The starting design is a 116-residue nanobody directed against a TonB family protein from Pseudomonadota, possibly a single domain of it. Every structure here, and every gain, loss or unchanged result, is estimated by computation rather than measured.

Target: MSARVIANVMPELPESLRDKPLEATVVVRFAIAADGNATATLIQATPDPRINQWLLGVFKHWRFFPALRDNAPVASTLEIRQPVSVQ

Starting design: QVQLQESGGGLVQAGGSLRLSCVASGRTFDDYYDVWFRQAPGKERKFVAAIYDRDTRYAESVKGRFTISRDNAKNTVHLQMNSLKPEDTAVYYCHSRDFPTGRDYWGKGTQVTVSS

Co-folded model of the target and the binder:
């Protein structure tokens, strides 16, 4: 049974980070421990380091059920493509 | 400090029902999930059910028979166990993962015995 995303809130980008148009897709890798603790890495980031730092703060609040093998929680990874748009 | 205490275990005949409760005391955060595990004698601890907010997950062997639920006002998680089988005999543990602090909490367990 695979890991499942159970909370994935994406707030609006703060106005202070909207000073230039941007259209990008990030690829975030979540390492999900057997206890459900997850850490995020941007394996494909935006060109704006300020937005990248903000995104990592957002992803800290994402929640997961861990994967199961033979009814035991196991560590796993998920990669998620997240579009980012500033108009 | 968070402390977890299970209750509601006991001896029941096959086909019967039990309702387990796990009361959390000292909890100051609401961003956590709760899991029921069980451990039969001489076996590894196994996942039974989990809940986060309204999202639930069940082990395949209990799906349709067990229901996990949460009473946030009382800081209590429940496991309603119906259609019990002898293979459900185990010590049942509640486990909580507190996301803001990264800490895990375990109850001491409650024995469930299902006789044929």
């Amino acid at each position: 049974m695979s890991a499942r995303v159970i909370a994935n809130v994406m707030p609006e980008l703060p106005e202070s980070l909207r000073d230039k148009p941007l259209e990008a897709t990030v690829v975030v890798r979540f390492a999900i421990a057997a206890d459900g603790n997850a850490t995020a890495t941007l394996i494909q980031a935006t060109p704006d380091p300020r937005i990248n730092q903000w995104l990592l703060g957002v992803f800290k609040h994402w929640r997961f059920f861990p994967a199961l093998r033979d009814n035991a929680p196991v560590a796993s990874t998920l990669e998620i493509r997240q579009p980012v748009s500033v108009q | 400090q968070v402390q977890l205490q299970e209750s509601g275990g006991g001896l029941v005949q096959a086909g019967g029902s039990l309702r387990l409760s796990c009361v959390a005391s000292g909890r100051t955060f609401d961003d956590y999930y709760d899991v029921w595990f069980r451990q039969a004698p001489g076996k590894e601890r196994k996942f039974v059910a989990a809940i986060y907010d309204r999202d639930t997950r069940y082990a395949e062997s209990v799906k349709g028979r067990f229901t996990i639920s949460r009473d946030n006002a009382k800081n209590t998680v429940h496991l309603q166990m119906n259609s019990l089988k002898p293979e459900d005999t185990a010590v049942y543990y509640c486990h909580s993962r507190d996301f803001p602090t990264g800490r895990d909490y375990w109850g001491k367990g409650t024995q469930v015995t299902v006789s044929s």

Residues are numbered sequentially along each chain, not by an antibody scheme. The binder's CDR2 lies against a hydrophobic patch formed by target Ile6 and Phe65. Binder Asp31 in CDR1 pairs with target Arg63, while CDR3 faces target Asp35 and Asn37. Framework residues Phe37, Lys46 and Phe47 meet the target loop running from Leu68 to Pro73.

## Variant 1: R57P

What R57P does to predicted binding is weaken it. Binder Arg57, in CDR2, rests against target Met1 and Phe65 and hydrogen-bonds to the backbone of Ser2 and Pro66. With proline, the complex cannot be modelled reliably. Losing those bonds probably outweighs any relief from removing a positive charge near target Arg4.

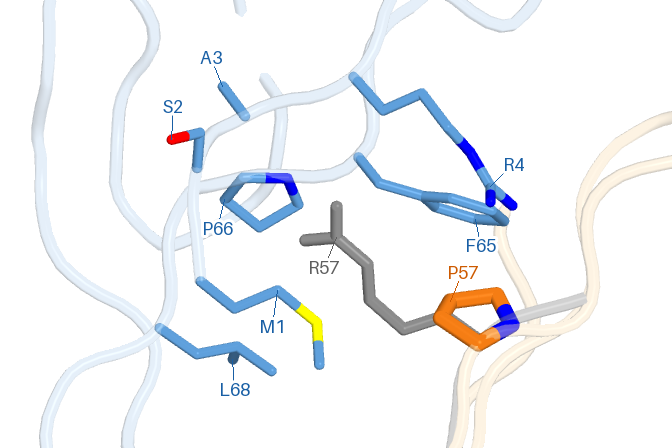
R57P overlaid on the earlier pose near target Met1, Ser2, Phe65 and Pro66, with the old side chain gray, the new one orange and the target blue. In every panel, a dashed line is a polar contact in that particular model; some don't hold up in repeat predictions, and the text doesn't count them.

## Variant 2: D104N

Under D104N, predicted affinity moves upward. Binder Asp104, in CDR3, places a negative charge close to target Asp35. Asparagine is similar in size but neutral, and it touches and hydrogen-bonds to Asp35, apparently turning repulsion into attraction. This variant becomes the working design.

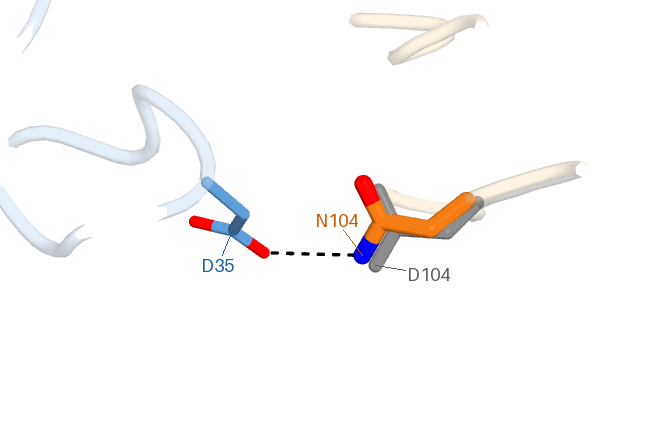
D104N beside target Asp35.

## Variant 3: Y52F

The Y52F variant is predicted to perform far worse than the working design. Binder Tyr52, in CDR2, nestles against target Ile6, Arg63 and Phe65, whereas phenylalanine yields no dependable binding geometry. Only the hydroxyl is removed, so it seems to matter, although the contacts do not show why.

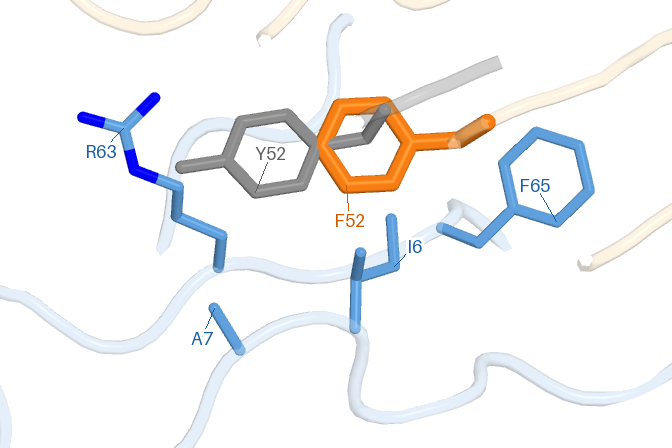
Y52F with target Ile6, Ala7, Arg63 and Phe65.

## Variant 4: D31Q

Introduced into the working design, D31Q greatly loosens modelled binding. Binder Asp31 forms a salt bridge with target Arg63. Glutamine is polar but uncharged, and the variant has no convincing placement on the target, suggesting that the charge pair is an anchor.

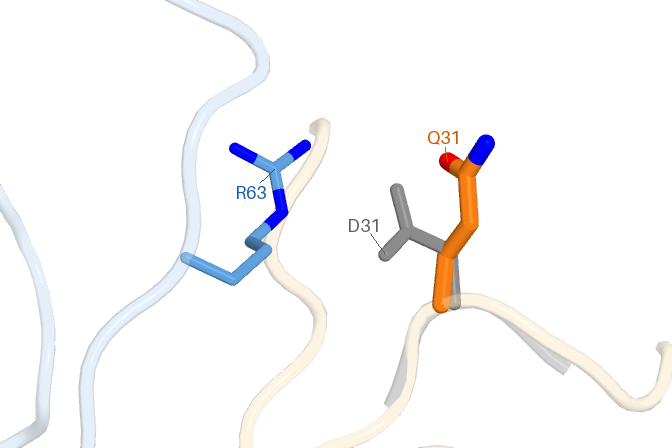
D31Q overlaid on the earlier pose, beside target Arg63.

## Variant 5: Y52L/R97Y/F99Q

What Y52L/R97Y/F99Q does to predicted binding is weaken it severely. The edits replace the Tyr52 ring and two CDR3 residues: Arg97, which salt-bridges to target Asp35 and hydrogen-bonds to Asn37, and Phe99, which leans on target Arg63. No reliable complex emerges, and the loss cannot be assigned to any one edit.

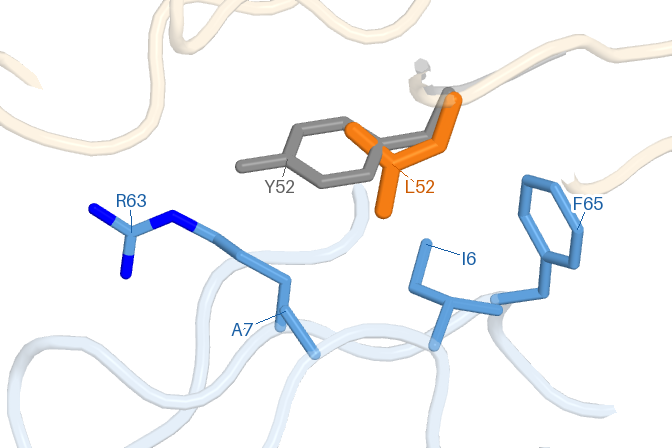
Y52L overlaid on the earlier pose, with target Ile6, Ala7, Arg63 and Phe65.

## Variant 6: Y52R

Under Y52R, computed affinity falls sharply, and the binder's position becomes uncertain. Arginine puts a flexible, positive side chain where tyrosine meets target Ile6, Phe65 and the likewise positive Arg63. Together with Y52F, this suggests that the site needs tyrosine's particular combination of ring and hydroxyl.

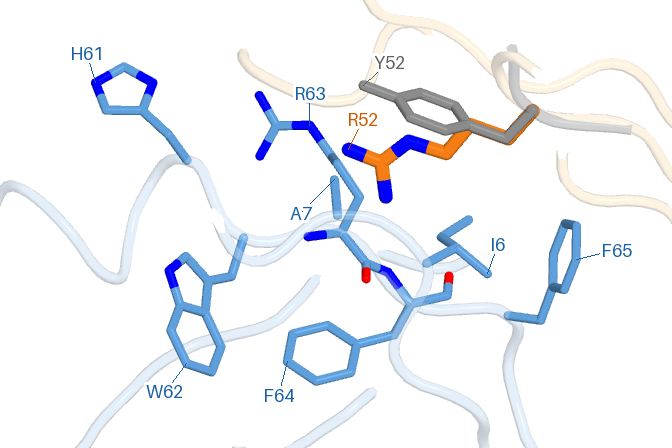
Y52R overlaid on the earlier pose, near target Ile6, Arg63 and Phe65.

## Variant 7: T56P

The T56P variant performs far worse than the working design in the prediction. Binder Thr56, in CDR2, makes a backbone hydrogen bond to target Arg4. Proline, which lacks an amide hydrogen and restricts the backbone, keeps no lasting contact. Binder Asp55 gains a salt bridge to Arg4, but the distant one between binder Lys46 and target Asp70 disappears, suggesting a wider shift in fit.

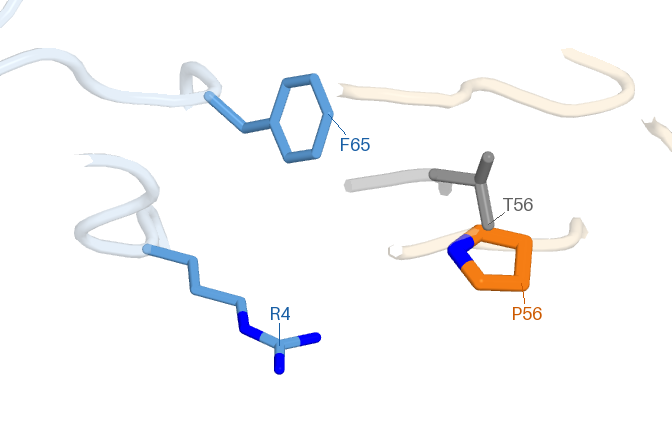
T56P with target Arg4 and Phe65.

## Variant 8: R97S

Built into the working design, R97S is predicted to loosen binding greatly. Serine is neutral and probably too short to take over the bonds from binder Arg97 to target Asp35 and Asn37. The model finds no trustworthy arrangement for the complex.

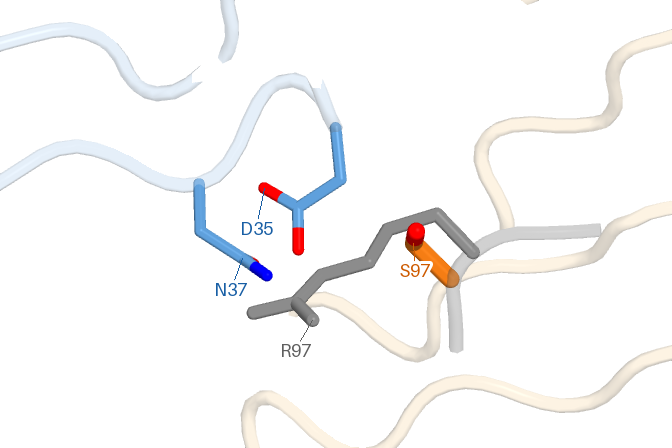
R97S with target Asp35 and Asn37.

## Variant 9: R97K

What R97K does to predicted binding is strengthen it greatly. Lysine keeps the salt bridge to target Asp35 and the hydrogen bond to Asn37, and also reaches Gly36 and the Asp35 backbone. Set beside R97S, this suggests that the site needs a long, positive side chain, with lysine's smaller tip fitting better. The edit joins the working design.

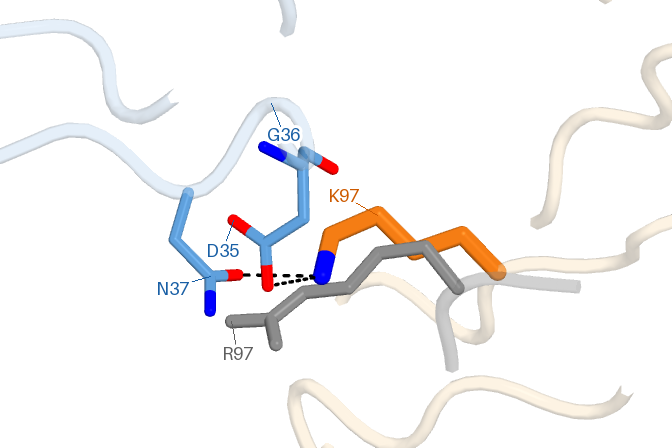
R97K with target Asp35, Gly36 and Asn37.

## Variant 10: A50R

Under A50R, expected affinity drops steeply. Binder Ala50, in CDR2, sits against target Phe65, while the arginine variant has no well-defined bound position. A long, charged side chain probably cannot fit this close hydrophobic contact.

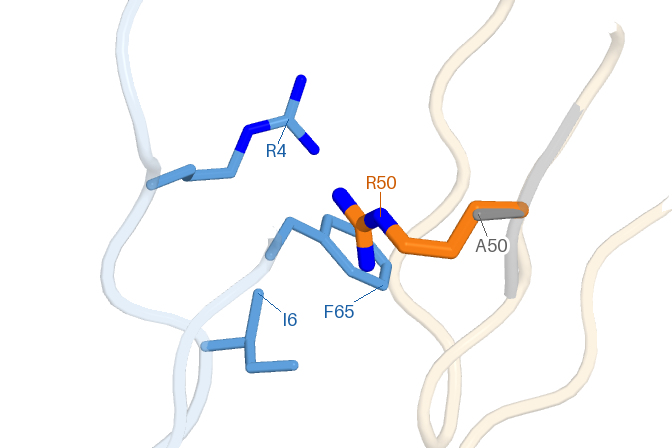
A50R overlaid on the earlier pose, with target Arg4, Ile6 and Phe65.

## Variant 11: F29N

The F29N variant is predicted to perform on par with the working design and is not carried forward. Neither residue at this CDR1 position makes sustained contact with the target. Binder Lys97 loses its contacts with target Gly36 and the Asp35 backbone at no evident cost, so these alone are unlikely to explain lysine's advantage.

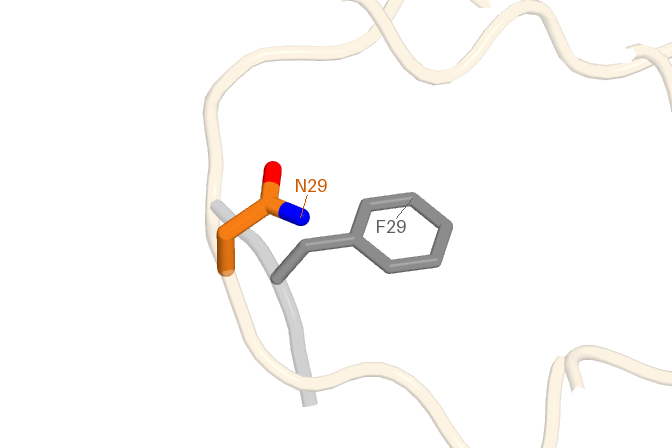
F29N, with no target residue close enough to be drawn.

## Variant 12: F99Y

Engineered into the working design, F99Y loosens predicted binding. Binder Phe99 now touches both target Ile6 and Arg63. Tyrosine keeps Arg63 and hydrogen-bonds to the backbone of target Phe64, but gives up Ile6, and binder Tyr33 loses contact with target Pro66. The new bond apparently does not repay the disturbed packing.

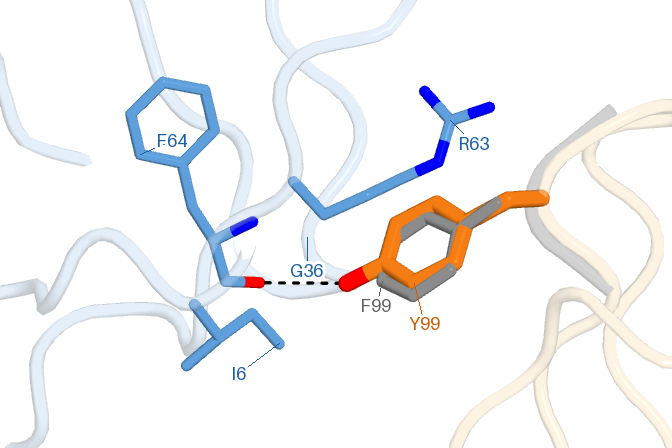
F99Y with target Ile6, Arg63 and Phe64.

## Variant 13: Y33M/D55N/P100I

What Y33M/D55N/P100I does to computed binding is strengthen it. In CDR1, Met33 keeps tyrosine's packing against target Phe65 and Pro66 but loses its hydrogen bond to the Asp35 backbone. In CDR2, Asn55 trades aspartate's salt bridge with target Arg4 for a hydrogen bond to the Ile6 backbone and contact with Phe65. In CDR3, Ile100 only grazes target Arg63, as proline does. No edit can be credited alone, and all three enter the working design.

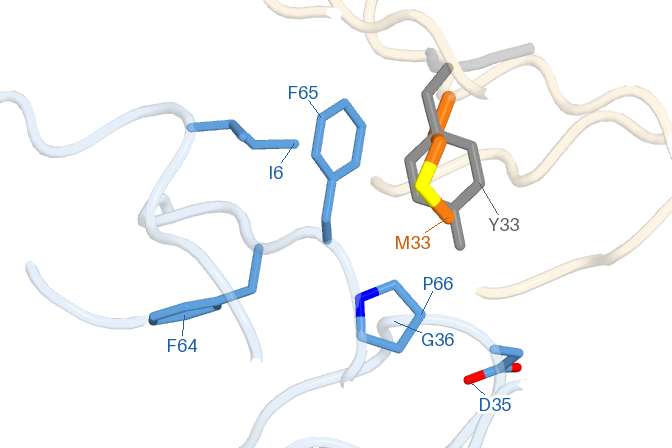
Y33M near target Asp35, Phe65 and Pro66.

## Variant 14: R57I

Under R57I, predicted affinity moves downward. Isoleucine preserves binder Arg57's packing against target Met1 and Phe65 but cannot supply its hydrogen bonds to the Ser2 and Pro66 backbone. Binder Tyr52 also loses contact with Phe65. As with R57P, the inference is that arginine's polar tip is worth keeping despite nearby target Arg4.

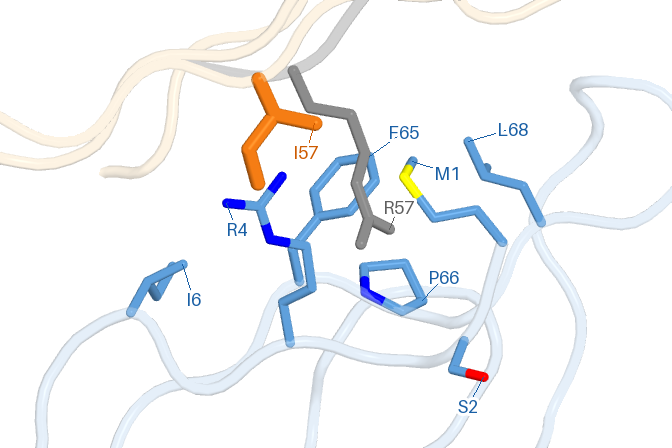
R57I with target Met1, Ser2, Arg4, Phe65 and Pro66.

## Variant 15: N55A

The N55A variant is expected to bind about as well as the working design, which retains Asn55. Alanine still touches target Ile6 and Phe65 but loses the hydrogen bond to the Ile6 backbone. That bond therefore seems to contribute little.

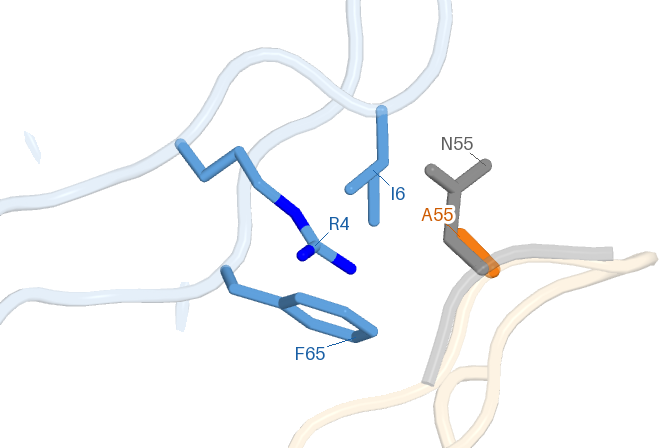
N55A with target Arg4, Ile6 and Phe65.

## Variant 16: D31A

Placed in the working design, D31A greatly loosens predicted binding. Alanine loses the salt bridge to target Arg63 and makes no persistent contact in its place. Packing by binder Lys97 and Asn104 also thins. Since glutamine fares badly here too, the missing negative charge is the likely common cause.

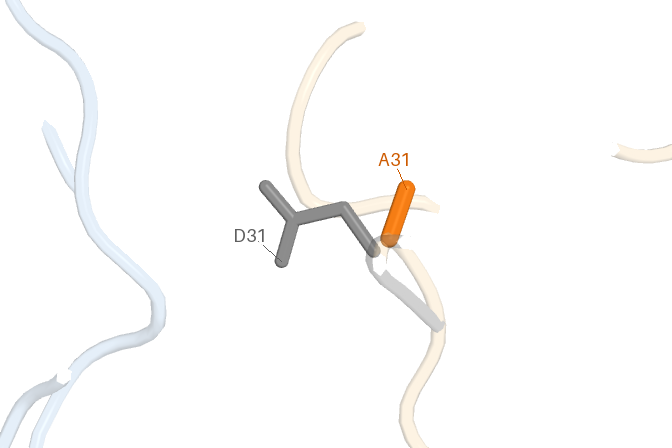
D31A with the earlier binder overlaid on the new pose and no target residue close enough to be drawn.

## The resulting design

The best design overall carries Y33M/D55N/R97K/P100I/D104N. Its interface is modelled with confidence, and it is predicted to bind far better than the starting design.

Final design: QVQLQESGGGLVQAGGSLRLSCVASGRTFDDYMDVWFRQAPGKERKFVAAIYDRNTRYAESVKGRFTISRDNAKNTVHLQMNSLKPEDTAVYYCHSKDFITGRNYWGKGTQVTVSS

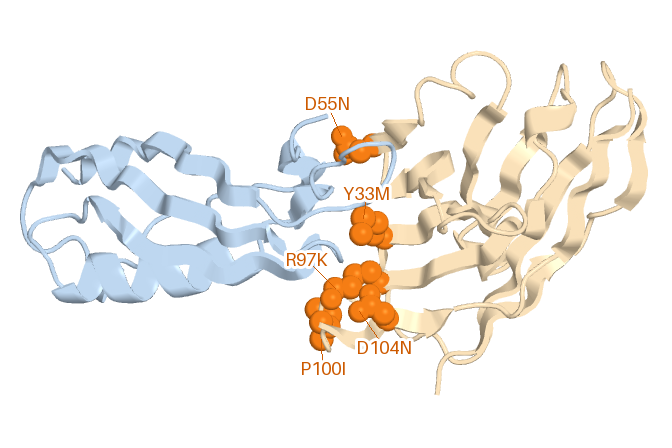
The whole final complex, with the target pale blue, the binder pale orange and side chains that differ from the start as orange spheres.

## What the target wants from a binder

The predictions favor complementary charges at two sites: binder Asp31 opposite target Arg63, and binder Lys97 opposite target Asp35, with neutral Asn104 alongside. Around target Ile6 and Phe65, they favor a small residue at binder position 50, tyrosine at 52, a backbone free to hydrogen-bond at 56, and arginine at 57 to reach the target's backbone. Phenylalanine suits position 99 better than tyrosine. Positions 29 and 55 tolerate the replacements tried, while the framework contacts remain untested.

The predictions disfavor neutralizing position 31 or 97, leaving a negative charge at 104, replacing Tyr52, crowding position 50 with arginine, and putting proline at 56 or 57.